Interviewer: The binder covers a surface of strands, loops and a helix on a DUF1922 domain-containing protein from a Candidatus Bathyarchaeota archaeon.

The target is: MKKGKGFRKRGLNVTITHIVRCIRCGELLLAKNEQETRTCPYCGNRILIEKTQKVASAQSAYEASVLLRKMKEETAARKNLTADRGS

The starting minibinder, of 92 residues, is: MNVRRILRRIRRILRRVKRLMRRFANGEVSPEEARAEMERLSRQQEEALEAIGAVAQQEGLSSEGESLLIDLQNYYFAGQHFIRKARAIINA

Here is the predicted structure of the unmutated complex.
């Protein structure tokens, strides 16, 4: 059953951390599920978290940051390969 | 080790990279000066990443601590992004 086992609240709530895409510049950043807005550090756009594209999620900020780092490194490597092949 | 202090430092690095790119584009700094400043800022980013890791291991993961770490990571990655751009522009 995927309804989430009900709503059992513990003293330590698990807060989901999302990797979201800024709709203005397309860059990926971290956001907590409970935040309403966040400023994009790349372009300055005010992001409404509820309406952003969620690319991935993790149960902690640390786990999400590790995943985001990998995604950023993979994107950078892909651009370098494309640039080399384009010459 | 204070998370807020590290955040202020990372945001300052980001502002300085953007300023360096603007000054270089305007001819206000030589390529040699721009490369030296860019590499100095890059080293400061490396130090900031190490400080982020150390803070996360020592402080645990309170809700407020997680929010600050998210801010740290977001501005760190933005700094890396603009350092890469600055490096490409200055070394072109």
């Amino acid at each position: 059953m995927k309804k989430g086992k009900g709503f059992r609240k513990r003293g330590l709530n698990v807060t989901i951390t999302h990797i979201v895409r800024c709709i203005r510049c397309g860059e990926l950043l971290l956001a907590k599920n409970e935040q309403e807005t966040r400023t994009c550090p790349y372009c300055g756009n005010r992001i409404l978290i509820e309406k952003t594209q969620k690319v991935a999620s993790a149960q902690s900020a640390y786990e999400a940051s590790v995943l985001l780092r990998k995604m950023k490194e993979e994107t950078a490597a892909r651009k370098n390969l494309t640039a080399d092949r384009g010459s | 080790m204070n998370v807020r202090r590290i955040l202020r430092r990372i945001r300052r690095i980001l502002r300085r990279v953007k300023r360096l790119m603007r000054r270089f584009a305007n001819g206000e700094v030589s390529p040699e000066e721009a490369r030296a400043e860019m590499e100095r800022l890059s080293r400061q980013q490396e130090e900031a990443l190490e400080a982020i890791g150390a803070v996360a291991q020592q402080e645990g993961l309170s809700s407020e601590g997680e929010s600050l770490l998210i801010d740290l990571q977001n501005y760190y990655f933005a700094g890396q992004h603009f350092i890469r751009k600055a490096r490409a522009i200055i070394n072109a």

How do they meet?

Designer: Mainly through the binder's third helix, which crosses the target's strand residues L30, K32 and R38, loop residues P41 and Y42, and helix residues from A61 to K72. All structures and outcomes here are computed, so each verdict on binding is a prediction rather than a measurement.

Interviewer: Each mutant changes the binder and is compared with the baseline, the best design so far. What does Y75F+A78Q do?

Designer: Y75 rests against the target's P41, and A78 against P41 and Y42. The mutant ranks lower. Q78 hydrogen-bonds to the P41 backbone, but F75 loses its contact and binder positions 78 and 82 both leave Y42. The new bond may not repay the lost packing.

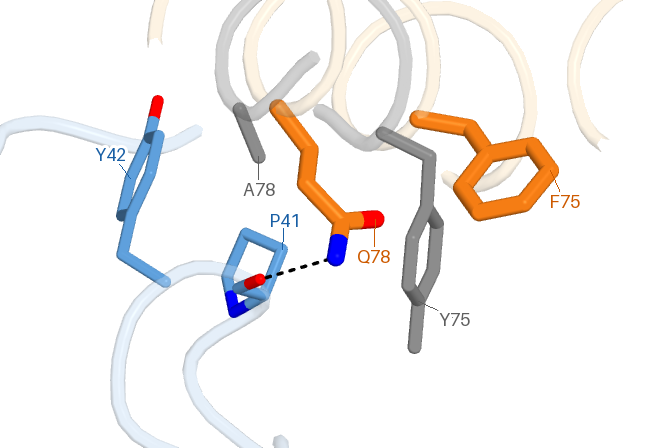
Y75F+A78Q near target P41 and Y42, with old side chains gray, new ones orange and target residues blue. Here and below, any dashes link polar atoms that lie close in one sampled model; some don't hold up in repeat predictions, and the text doesn't count them.

Interviewer: And F77I+H81R?

Designer: F77 lies against the target's L68, R69 and K72, and H81 against Y42. Predicted binding is weaker. I77 keeps the same partners. R81 forms a salt bridge with target E27 but approaches the positive K79, and binder S63 and S67 lose their hydrogen bonds to K32. Either could offset the bridge.

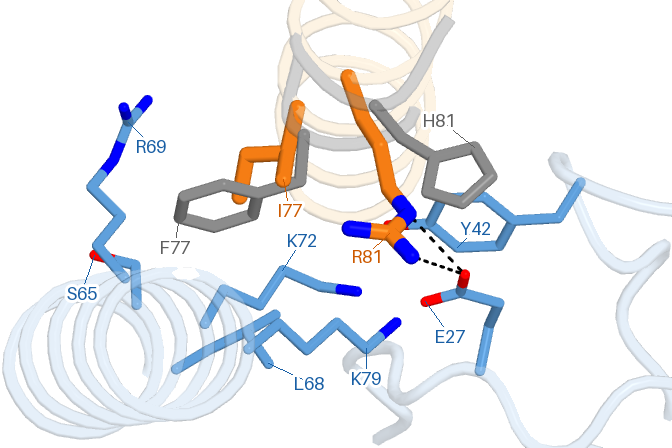
F77I+H81R with target E27, Y42, L68, R69, K72 and K79.

Interviewer: What about L7F+F77L?

Designer: L7 has no lasting contact with the target, while F77 covers L68, R69 and K72. The modelled interface deteriorates. L77 reaches only L68, and the serine bonds to target K32 disappear again. Reduced coverage may matter, though F7 could act through the binder's fold.

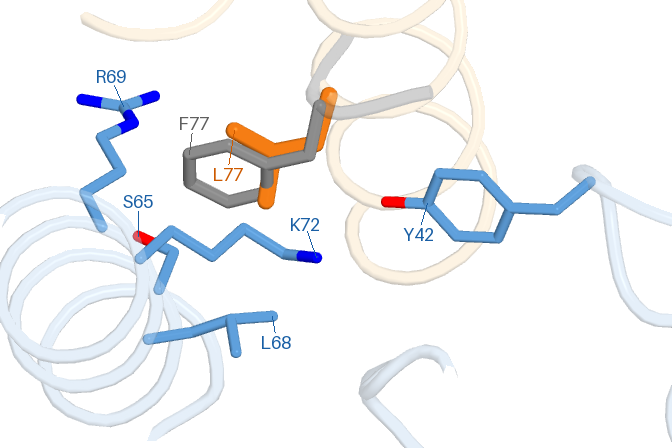
F77L with target L68, R69 and K72.

Interviewer: How does A51L+N74D compare?

Designer: A51 is off the interface. N74 touches the target's L29 and L30 and hydrogen-bonds to the L30 backbone. The pair is predicted to be harmless. The similarly shaped D74 keeps those contacts and adds a salt bridge to target R38, without evident benefit.

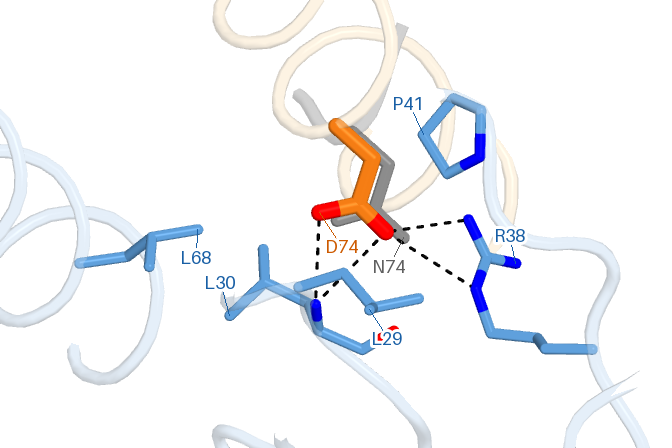
N74D with target L29, L30 and R38.

Interviewer: What happens with F77Y+R84F?

Designer: F77 meets the target's L68, R69 and K72, and R84 touches its A76. The ranking is about the same. Tyrosine preserves the ring and its partners, while F84 loses contact, suggesting that the A76 contact contributes little.

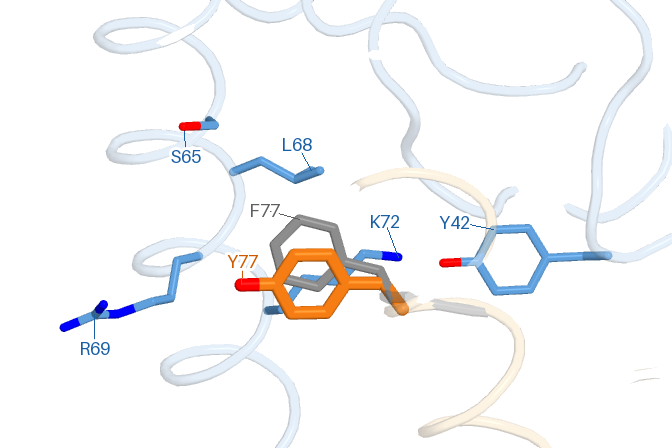
F77Y with target L68, R69 and K72.

Interviewer: And L49P+A78L?

Designer: L49 grazes the target's R69, and A78 sits against P41 and Y42. This is a poorer predicted binder. Both replacements keep those contacts, but binder Y75 and F82 lose the target loop. Leucine may push the loop away, or proline may disturb the binder's second helix.

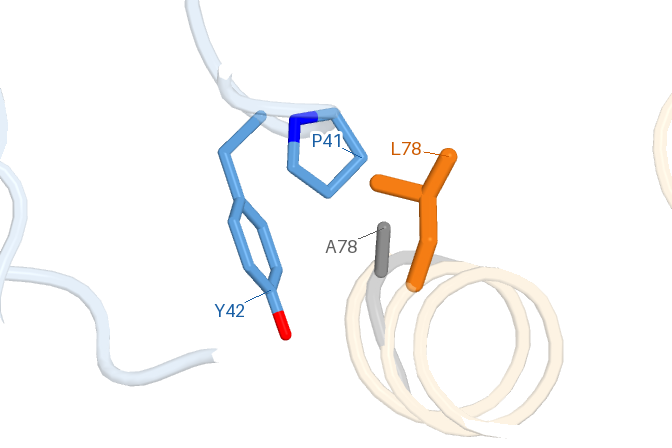
A78L with target P41 and Y42.

Interviewer: What comes of D71S+Q73E?

Designer: D71 forms a salt bridge with the target's R38, and Q73 lies against L30 and S65. Predicted binding is essentially unchanged. S71 keeps a hydrogen bond to R38, while E73 adds a hydrogen bond to S65 and a salt bridge to R69. One charge pair may compensate for the other.

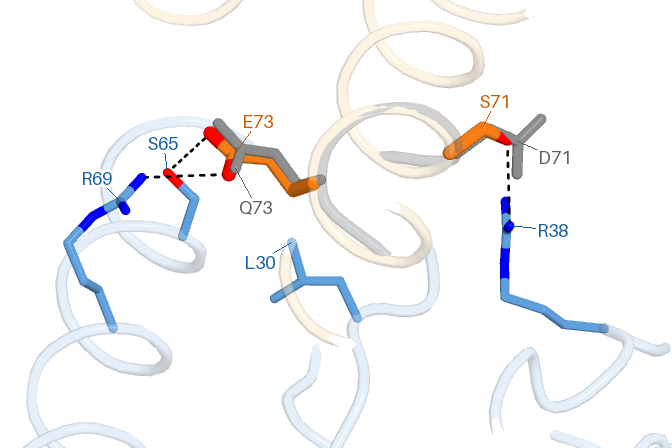
D71S+Q73E with target L30, R38, S65 and R69.

Interviewer: How about S67Q+I70W?

Designer: S67 hydrogen-bonds to the target's K32, and I70 nestles among T17, L30, K32 and A61. The mutant ranks far lower. W70 loses L30, Q67 merely leans on K32, and binder S63 loses its bonds there too. Tryptophan may be too bulky for a site that fits isoleucine.

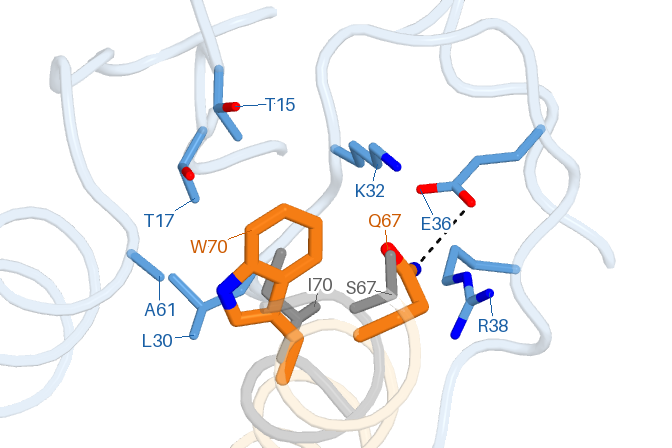
S67Q+I70W with target T17, L30, K32 and A61.

Interviewer: And S63N+S67Q?

Designer: Both serines hydrogen-bond to the target's K32. Replacing them is predicted to be harmless. Q67 bonds to target Q35 instead, N63 brushes E34, and binder E66 forms a salt bridge with K32. These polar contacts seem interchangeable, which points to tryptophan as the likelier problem in the previous mutant.

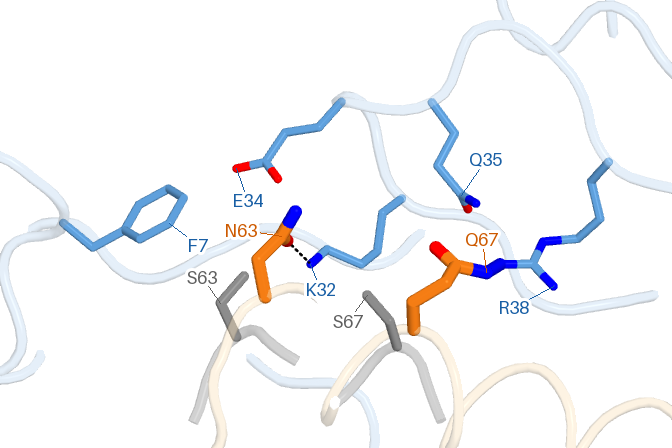
S63N+S67Q with target K32, E34 and Q35.

Interviewer: What does K18Y+I70V do?

Designer: K18 only skims the target's P41 and Y42, whereas I70 touches T17, L30, K32 and A61. Predicted binding is weaker. Y18 makes no lasting contact, and V70 loses T17 and A61. Valine probably underfills the site, although its effect is not isolated.

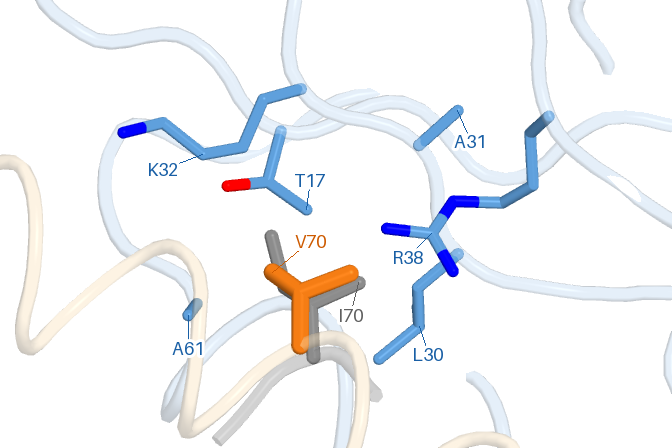
I70V with target T17, L30, K32 and A61.

Interviewer: What about L14I+N74Q?

Designer: L14 grazes the target's P41, and N74 touches L29 and L30 while bonding to the L30 backbone. The modelled interface deteriorates sharply. Q74 keeps those contacts and reaches R38, but binder I70 loses target T17 and binder S63 loses K32. The longer side chain may shift the helix.

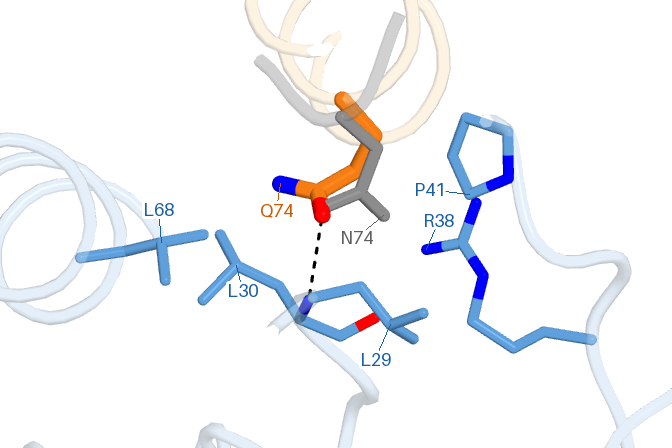
N74Q with target L29, L30 and R38.

Interviewer: And S67W+N74I?

Designer: S67 bonds to the target's K32, and N74 to its L30 backbone. This is a much poorer predicted binder. W67 lies against target A31, K32 and Q35, and I74 against L30, R38 and P41, but neither retains its hydrogen bond. Leaving that backbone without a polar partner may be costly, as may the tryptophan's bulk.

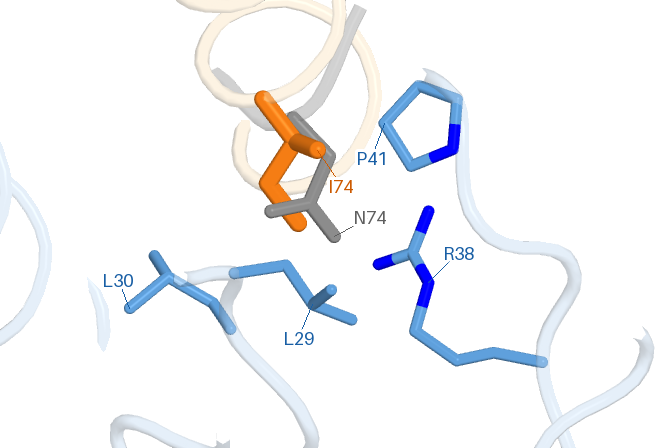
N74I with target L29, L30, R38 and P41.

Interviewer: How does Q45M+N74D fare?

Designer: Q45 has no regular target partner, and N74 holds the target's L30 backbone. The pair is predicted to be very harmful. D74 again keeps that bond and bridges to R38, M45 stays off the interface, and binder I70 loses target T17. Since N74D was tolerated alongside A51L, the contacts do not explain so large a drop.

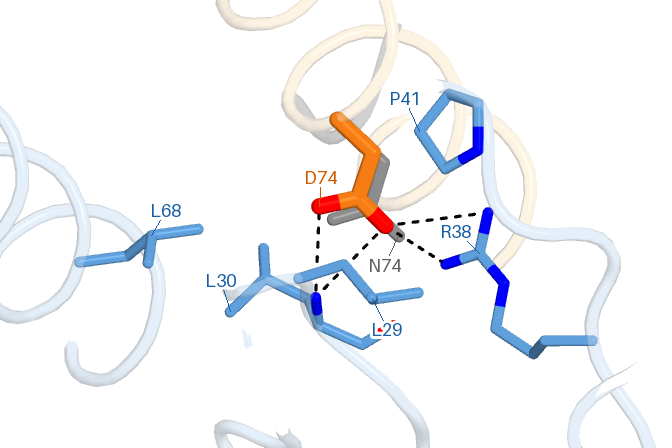
N74D with target L29, L30, R38 and P41.

Interviewer: What happens with L49G+Q73E?

Designer: L49 brushes the target's R69, and Q73 lies against L30 and S65. The mutant ranks higher and becomes the baseline. E73 keeps those contacts, hydrogen-bonds to S65 and forms a salt bridge with R69. G49 makes no lasting contact, and binder L69 gains target Y62. Glutamate suits the nearby positive charge, but brought no net gain alongside D71S, so removing the leucine or keeping D71 may also matter.

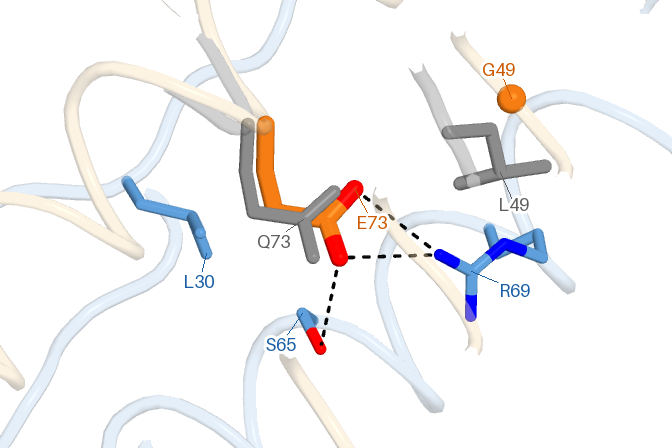
L49G+Q73E with target L30, S65 and R69.

Interviewer: From there, what does A54E+F77L do?

Designer: A54 is off the interface, and F77 covers the target's L68, R69 and K72. The ranking holds roughly level. This time L77 keeps all those partners, and binder Y76 gains target R69. Leucine can apparently serve here, depending on the surrounding sequence.

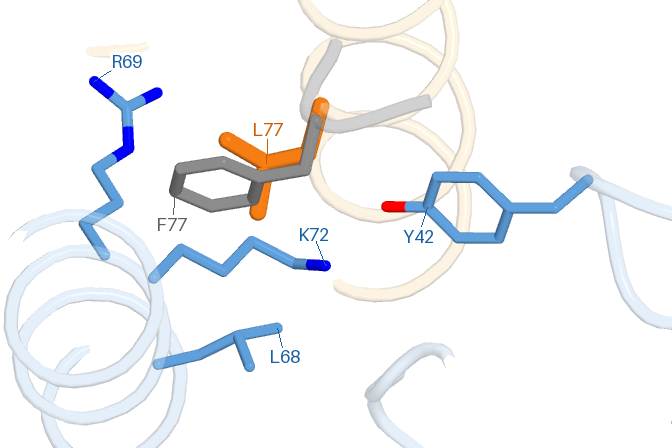
F77L with target L68, R69 and K72.

Interviewer: And E73Y+F77D?

Designer: E73 bonds to the target's S65 and R69, while F77 spans L68, R69 and K72. Predicted binding is about the same. D77 makes only glancing contacts, but Y73 spreads across target L30, A61, Y62 and S65, and binder K18 bonds to the backbone of P41 and Y42. Those gains may balance the lost salt bridge and packing.

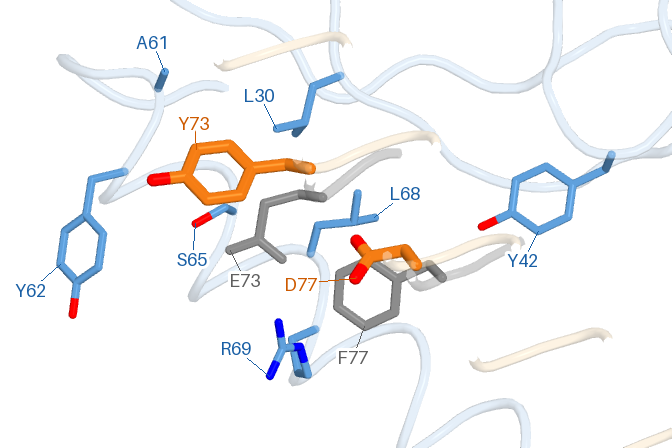
E73Y+F77D with target L30, A61, Y62, S65, L68 and R69.

Interviewer: What about E66A+A78G?

Designer: E66 rests against the target's A61, and A78 against P41 and Y42. The modelled interface improves, making this the baseline. A66 touches target T15, and G78 only skims the loop. In the binder's second helix, G60 forms backbone-to-backbone hydrogen bonds with target A61 and Y62, and the G49 backbone bonds to R69, although binder S63 lets go of K32. Smaller side chains may let the binder settle closer.

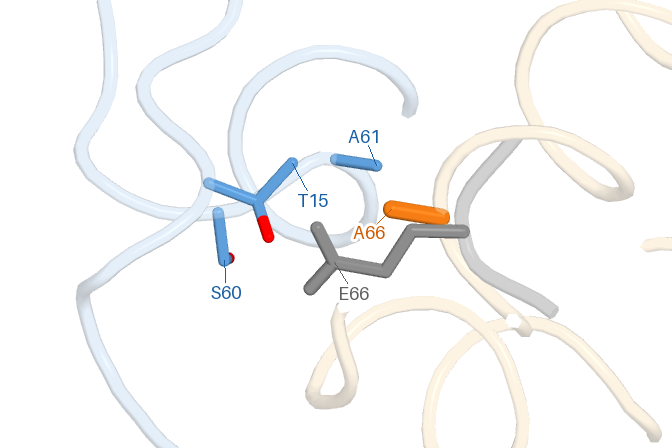
E66A with target T15, S60 and A61.

Interviewer: How does Q44E+G78A compare?

Designer: Q44 has no lasting target contact, and G78 grazes the target's P41 and Y42. The pair is predicted to be harmless, without improving on the baseline. Alanine restores packing against the loop, while binder G49 loses its bond to R69. Glycine therefore seems unnecessary at 78, hinting that E66A mattered more.

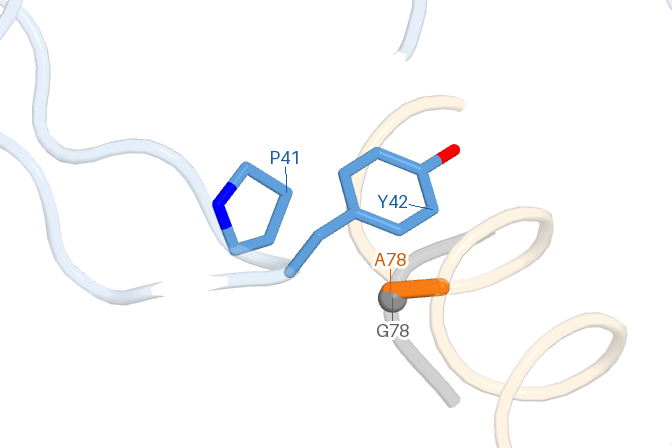
G78A with target P41 and Y42.

Interviewer: And A51L+Q80R?

Designer: Neither original residue steadily touches the target. The mutant ranks about level, so the baseline stays. L51 remains off the interface and R80 just reaches target K72, probably too lightly to matter.

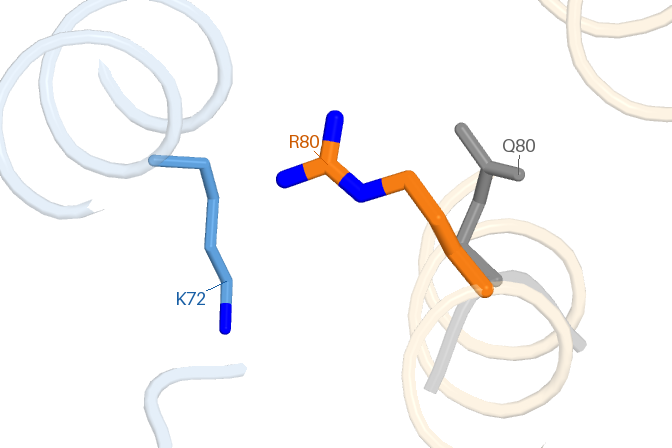
Q80R with target K72.

Interviewer: Which design comes out best overall?

Designer: The one carrying L49G+E66A+Q73E+A78G. It ranks higher than the start, and its interface is confidently predicted.

Its sequence is: MNVRRILRRIRRILRRVKRLMRRFANGEVSPEEARAEMERLSRQQEEAGEAIGAVAQQEGLSSEGASLLIDLENYYFGGQHFIRKARAIINA

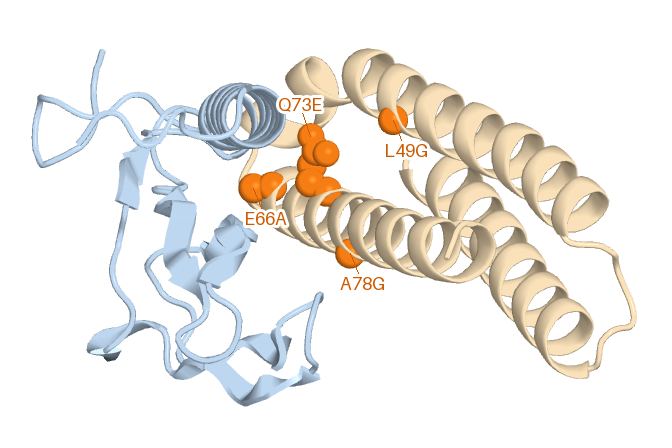
The final complex, with the target pale blue, the binder pale orange and side chains differing from the start as orange spheres.

Interviewer: What does this target want from a binder?

Designer: The predictions favor isoleucine at binder position 70, among the target's T17, L30, K32 and A61, and asparagine at 74, bonded to the L30 backbone. Aspartate at 74 gives mixed results. The best design sets acidic residues at 71 and 73 against target R38 and R69, though other combinations can compensate. Phenylalanine or tyrosine at 77 suits the target's helix, with some room for substitution, and the polar contacts from 63 and 67 are adaptable.

The predictions also favor small residues: glycine or alanine at 78 beside target P41 and Y42, alanine at 66 and glycine at 49, in a design where the backbone of binder G60 meets target A61 and Y62. They argue against tryptophan or valine at 70, glutamine or isoleucine at 74, and larger side chains at 78. Because the changes come in pairs, each preference remains an inference.